Edits to a minibinder against outer membrane protein W

The target was outer membrane protein W from Comamonadaceae.

Target sequence: MKKSNIRRLASLTVLCAITGGAAAQESPWFVRMGATSVQHQSDADIAVGGGAVPGSGLNLSDASALTAEFGYWLTPSVALRGLVGFPLLKTRAEGRGTLAPVGELGKITYAPLVVTATYSFDLGSVKPYVGAGIGYVGITDTKDGALKNLKVDSGFGSVLQVGVDIPIDKTWGVFLDYRKLYWKTKATGTVPAFGGAPAQVDLNPSPSAVTIGVSMRF

Starting binder sequence: MEEVFEKVEKLGKLVGDLKQAKKALEKLEELDKKLKDYPEEKESFVYNASRYLDKAEENYKKGNITLKDARDSFKVIIMRKNYVDPQLN

Here is the predicted structure of the unmutated complex.
Amino acid sequence: MKKSNIRRLASLTVLCAITGGAAAQESPWFVRMGATSVQHQSDADIAVGGGAVPGSGLNLSDASALTAEFGYWLTPSVALRGLVGFPLLKTRAEGRGTLAPVGELGKITYAPLVVTATYSFDLGSVKPYVGAGIGYVGITDTKDGALKNLKVDSGFGSVLQVGVDIPIDKTWGVFLDYRKLYWKTKATGTVPAFGGAPAQVDLNPSPSAVTIGVSMRF
Amino acid sequence: MEEVFEKVEKLGKLVGDLKQAKKALEKLEELDKKLKDYPEEKESFVYNASRYLDKAEENYKKGNITLKDARDSFKVIIMRKNYVDPQLN
């Protein structure tokens, strides 16, 4: 076998590896955008004037948003991710049980900010991932209903994340994502129907969010 | 206050719980005495309580609340009596 043929094969192999490697792993940055459906837990303890309201509860309505996520691949398997929702998430608190007759307790608008780290498994045509992190829920607006002067506490929670990336090419992909934010909060107000007595609501909204969308590596 | 008494009796018959209805009426009679010199507070209570009872009956008939929830509504009316305070407004 001639020396020149071996060098040509080696050169072609190195060039393919360099070209393929650079094109395949050029940027660690990515962005994802998607449509998100959010469901809230309706666990609540409702007290008026310091006394629990017998047989009471509430429901938090589902919400939808567009979400944007920015991420950085720390390794081929580990990414840091930051996520925000657009528009802001709106939920309606409706009375349940003995509070169903009073109807809507109020409306809450909130903005989530979520930071996670994920581990991805490269299975070829799909890349499932799991992750965890922290979320901050900022309450941006409240509208009174049966509760007047409604105030809801902003706060932090922990996040679990699972999902799958389905690469289309080196730049683009589609994804399905699930996040659970473990978040409990308090709401306060006054109740005209109880003579203006103060109300305290301990809530466990702990939203579950499902997102489907597109990713772009740049 | 007669309107509220009537609606408590009506709901008690509807849900088959005349014992809870009677207890609520006794507490509401106490409230009526407390409010004799506070006509604006009495008017506010009657409006809110009447609306609550109408909506409780409506929700029960439509199947939006359970029988247990409708029976517990008497406990909520008793609770409202304890929180009517002329000094709050």

None of these binders was made or assayed; all structures and effects on binding are predictions.

1. L88K was predicted to be a wash. Neither leucine nor lysine at this position in binder helix 4 kept a stable contact with the target, which probably explains why the added charge mattered so little. Binder M79 lost its packing against target F194 at no evident cost. The starting design was retained.

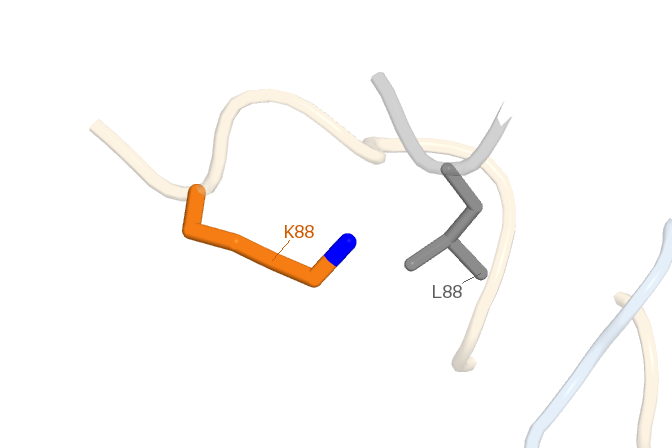
L88K, with the old binder overlaid on the new pose, the old side chain gray and the new one orange; target residues, blue elsewhere, are too distant to appear. Dashes in these pictures mark polar contacts in a single prediction; only those that persist from model to model count as bonds in the text.

2. The D69Q+M79N mutant looked like a step backward in modelled binding and was dropped. In binder helix 4, Q69 lay against target G97 just as D69 had. M79, however, had covered target V48, G51, A52, V53 and F194, whereas N79 only grazed A52. The pose shifted, bringing binder N82 onto target V48 and F194 while binder R80 and Y83 lost packing. A short amide probably suited this nonpolar patch poorly, although neither edit was tried alone.

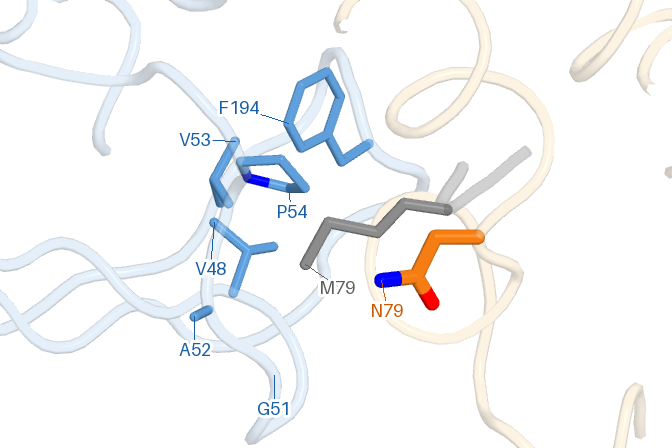
M79N with target V48, G51, A52, V53, P54 and F194.

3. Against the best design so far, N59Y was predicted to leave binding essentially unchanged. In binder helix 3, asparagine had only brushed target A100 and P101, and the larger tyrosine settled against both. The contacts did not explain why this brought no gain, and the edit was not kept.

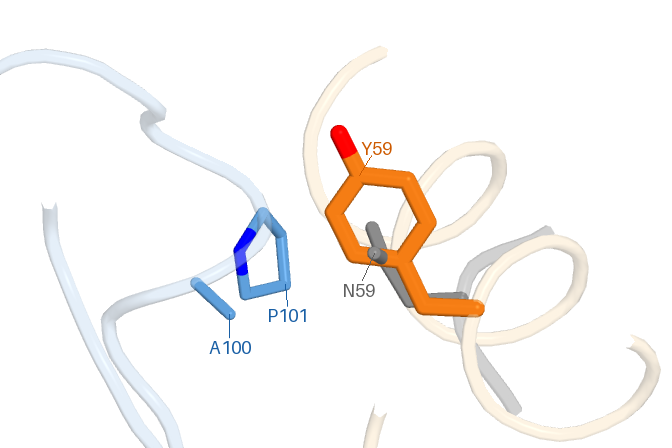
N59Y with target A100 and P101.

4. Computed binding after Y52M+D72M was far weaker, and the pair was discarded. Y52, in binder helix 3, had hydrogen-bonded to the backbone of target T98 and rested on target P101, while D72, in helix 4, had scarcely reached target G55 and T98. The mutant could not be placed reliably on the target. Loss of the tyrosine ring and hydroxyl was a plausible cause, but D72M may have contributed.

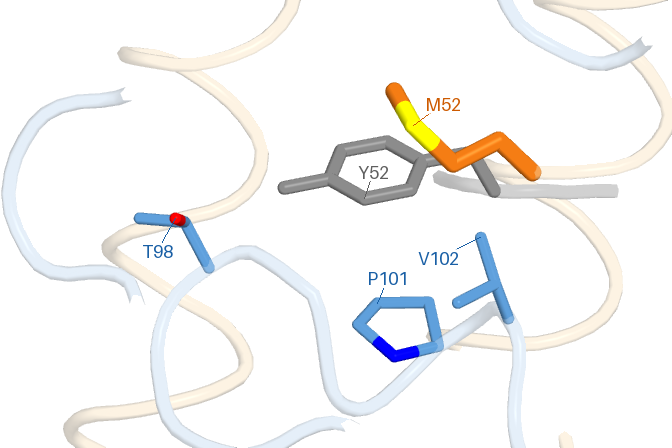
Y52M with target T98, P101 and V102.

5. R80S was likely neutral for predicted binding and was not adopted. In binder helix 4, serine preserved the contact with target F194 but lost arginine's hydrogen bond to the backbone of target A193. That bond therefore appeared dispensable.

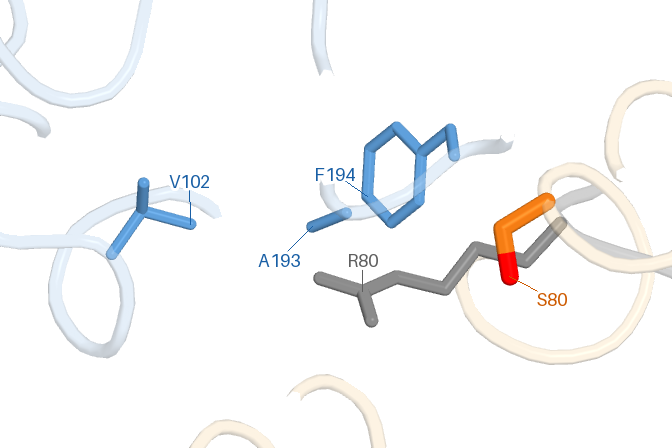
R80S with target V102, A193 and F194.

6. The A56V mutant looked like an improvement in the model. Alanine, in binder helix 3, had hardly reached target P101, whereas valine sat against it. The two extra methyl groups probably filled space beside the nonpolar proline ring. This variant became the best design so far.

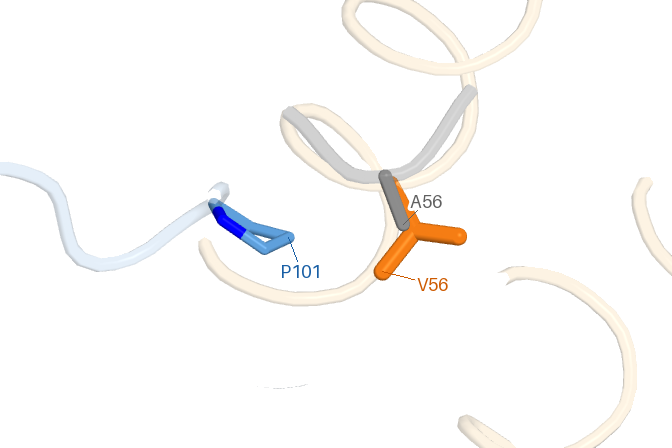
A56V with target P101.

7. Relative to the A56V design, N48V+Y52Q was predicted to give a far poorer binder and was rejected. In binder helix 3, N48 had contacted target A193, and Y52 had engaged target T98 and P101. No dependable pose emerged, so new contacts could not be assigned. Glutamine can form hydrogen bonds but has no ring to lay against proline, a possible cause that this pair did not isolate.

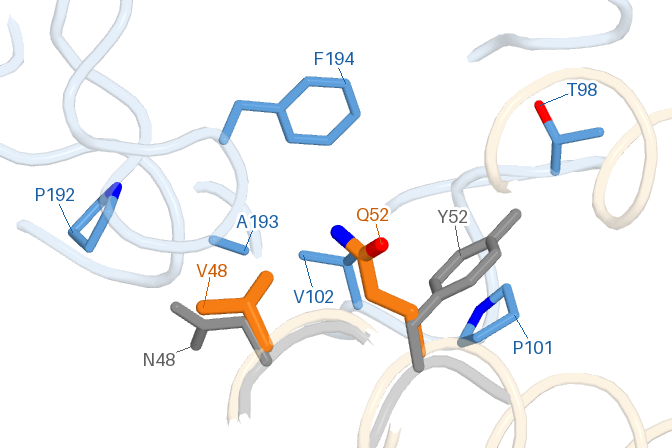
N48V+Y52Q overlaid on the earlier design's pose, with target T98, P101, V102, P192, A193 and F194.

8. Binding after I65Y+R80Y was expected to be weaker. I65, in a binder loop, had skimmed target G97 and A100; Y65 hydrogen-bonded to the G97 backbone and packed against G97 and P101. Binder Y80 spread beyond arginine's contact with target F194 to reach A193 and G195 as well. However, binder V56 lost target P101, and binder D69 lost target G97. The new contacts may have displaced more useful ones, and the pair was set aside.

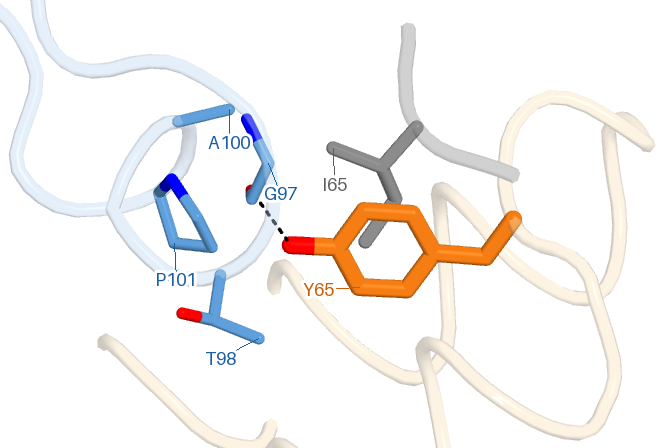
I65Y with target G97, T98, A100 and P101.

9. N59S+I65Y was predicted to be a large setback and was not kept. Binder S59 retained only a faint contact with target P101, losing asparagine's slight touch on A100. Binder Y65 replaced isoleucine's marginal contacts with packing across target G97, T98, A100 and P101, and binder D72 settled against target G55. These mostly added contacts did not account for the decline.

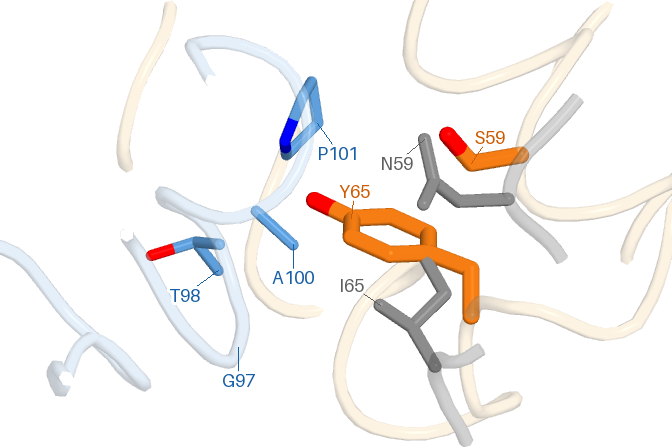
N59S+I65Y with target G97, T98, A100 and P101.

10. The Y52Q mutant looked like a long step backward in computed binding. Without the tyrosine that had bonded to the target T98 backbone and leaned on P101, the binder had no trustworthy pose. This single edit indicated that a flexible amide could not substitute for the phenol ring, and it could suffice to explain trial 7. Binder Y52 was retained.

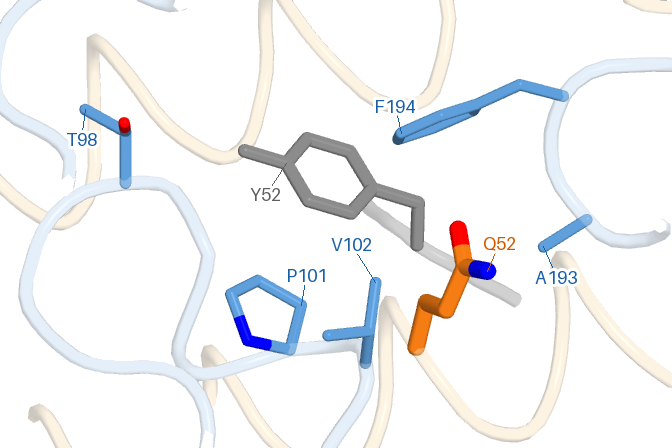
Y52Q with target T98, P101, V102, A193 and F194.

11. Against the best design so far, K55W was predicted to leave a much poorer binder and was discarded. Lysine, in binder helix 3, had packed against target P101, presumably through its slender aliphatic stem. With tryptophan, the binder's placement became uncertain. A rigid indole may have been too bulky where binder Y52 and V56 already met the same proline.

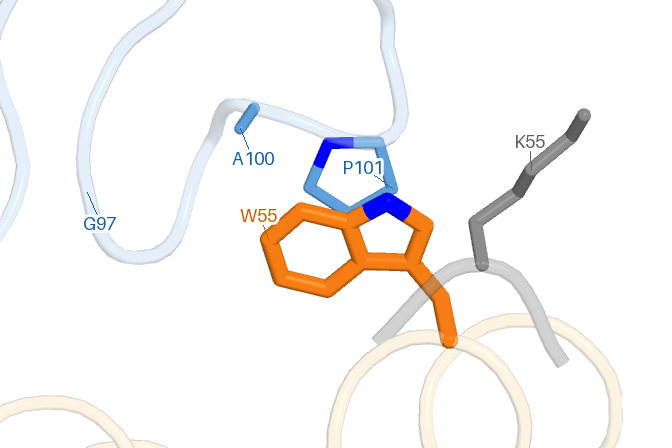
K55W with target G97, A100 and P101.

12. Modelled binding after M79Q+Y83Q was far weaker, so neither edit was kept. Binder Q79 gained hydrogen bonds to the backbone of target G51 and A52 and still contacted V53, but lost methionine's packing against V48 and F194. Binder Q83, also in helix 4, kept tyrosine's backbone hydrogen bond to target V48 and its contacts with V48, G49 and F194, but lost A197. The extra hydrogen bonds apparently could not offset the lost nonpolar packing, although each edit's share was unresolved.

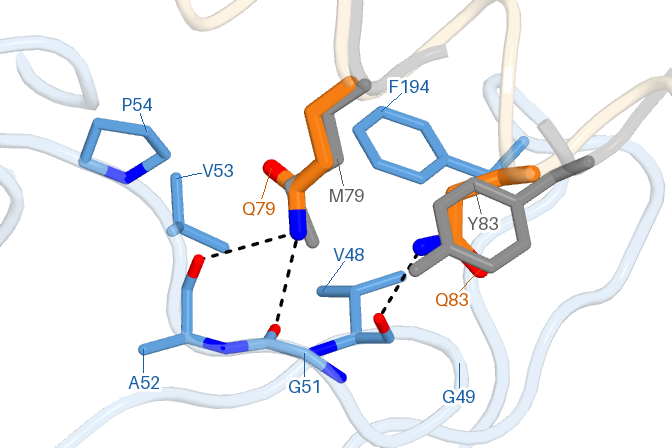
M79Q+Y83Q with target V48, G49, G51, A52, V53, P54 and F194.

13. N59F+P86R was likely an improvement in predicted binding. Binder F59 lay against target A100 and P101, which asparagine had only brushed. In binder helix 4, P86 had made no lasting contact, whereas the long arginine reached the backbone of target G49 with a hydrogen bond. Binder Y83 also gained target P198. Neither edit could be credited alone, particularly since similar packing by N59Y had been neutral. Both were carried forward with A56V.

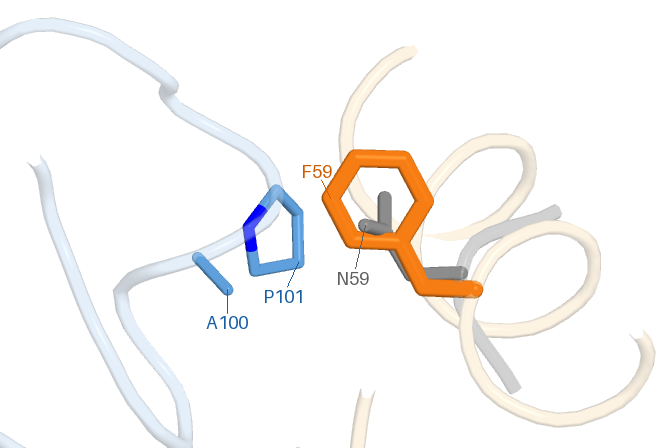
N59F with target A100 and P101.

14. The D69G mutant looked like a step backward in the predictions and was dropped. Binder D69 had rested against target G97, whereas glycine merely grazed target T98. The lost contact, glycine's tendency to destabilize helices, or both could have been responsible.

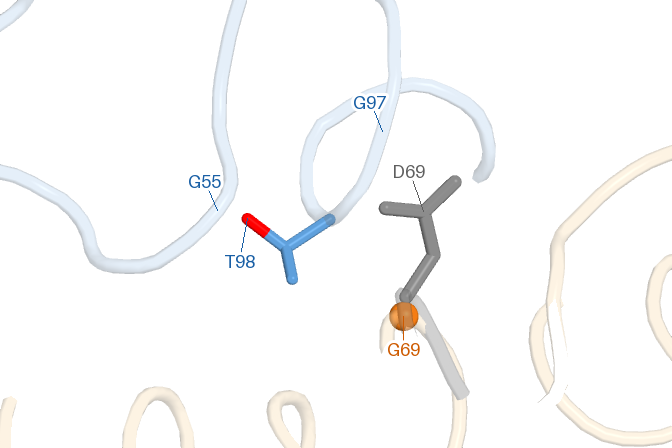
D69G with target G55, G97 and T98.

15. Compared with the best design so far, R80Y was predicted to yield a far better binder and was carried forward. Binder R80 had contacted target A193 and F194; tyrosine instead met F194 and G195. Binder Y52 also gained target F194, although binder M79 lost target G51 and A52. Because serine had been neutral here, the benefit probably came from aromatic packing around F194 rather than from removing a charge. The result also cast suspicion on I65Y in trial 8, though the background had since changed.

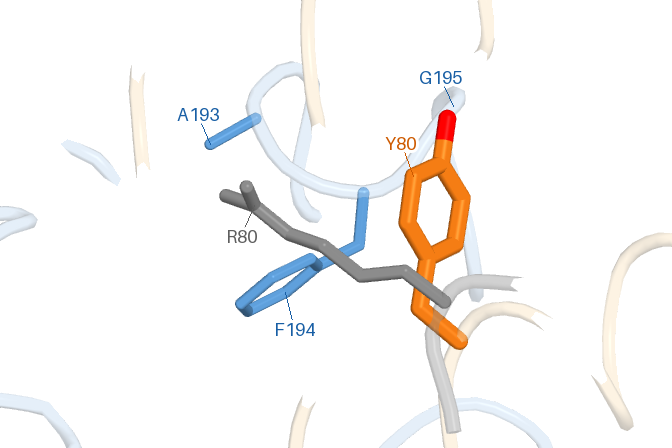
R80Y with target A193, F194 and G195.

16. Binding after N48V+I65Y was computed to be weaker, and the pair was rejected. Binder V48 contacted target F194 in place of asparagine's A193. Binder Y65 again exchanged light contacts for a backbone hydrogen bond to target G97 and packing against G97 and P101, while binder D72 gained target G55. However, binder V56 lost target P101, as in trial 8, and binder Y80 lost target G195. Competition for the proline was a possible cause, but the edits were not separated.

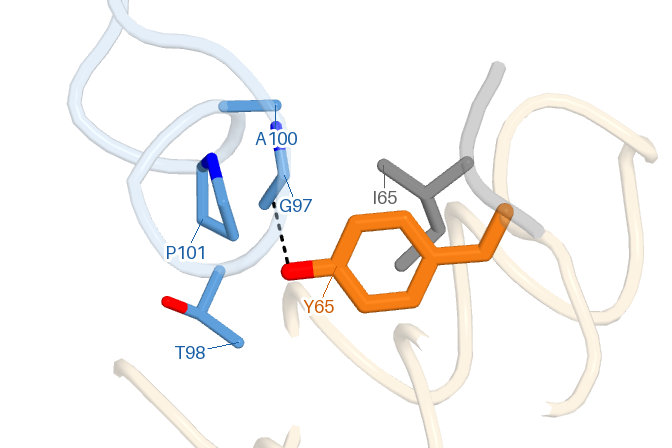
I65Y with target G97, T98, A100 and P101.

The best design overall carried A56V+N59F+R80Y+P86R. It was predicted to bind far better than the starting design, and its interface was modelled with confidence.

Final binder sequence: MEEVFEKVEKLGKLVGDLKQAKKALEKLEELDKKLKDYPEEKESFVYNASRYLDKVEEFYKKGNITLKDARDSFKVIIMYKNYVDRQLN

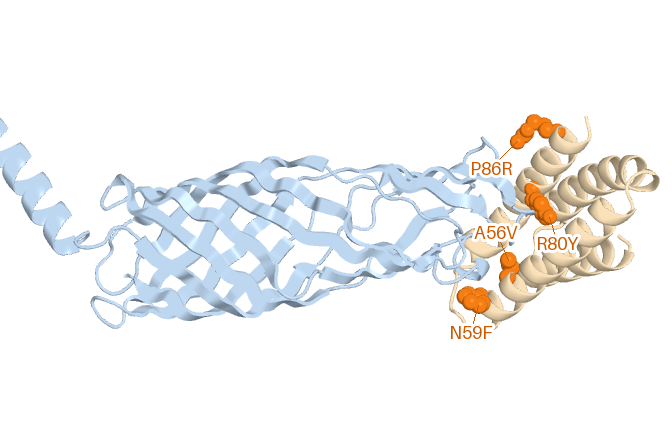
The final complex, with the target pale blue, the binder pale orange and the side chains changed by A56V+N59F+R80Y+P86R as orange spheres.

The predictions favored nonpolar and aromatic packing around target P101 and F194, supported by hydrogen bonds to the target backbone. In binder helix 3, this meant tyrosine at 52, which bridged both residues and bonded to target T98, along with a slender lysine at 55 and a compact valine at 56. In binder helix 4, they favored methionine at 79 against target V48, V53 and F194, tyrosine at 80 against target F194 and G195, and a side chain at 69 that reached target G97. Support for binder Y83, F59 and R86, the last bonding to the target G49 backbone, came only from paired edits, as did that for M79.

The predictions disfavored replacing binder Y52, placing tryptophan at 55 or glycine at 69, and combinations that put polar amides at 79 or 83. Every variant with tyrosine at binder position 65 also fared worse despite added contacts, although that edit was never tried alone. Extra contacts or hydrogen bonds were thus no guarantee of stronger predicted binding, especially when existing packing against target P101 or F194 was given up.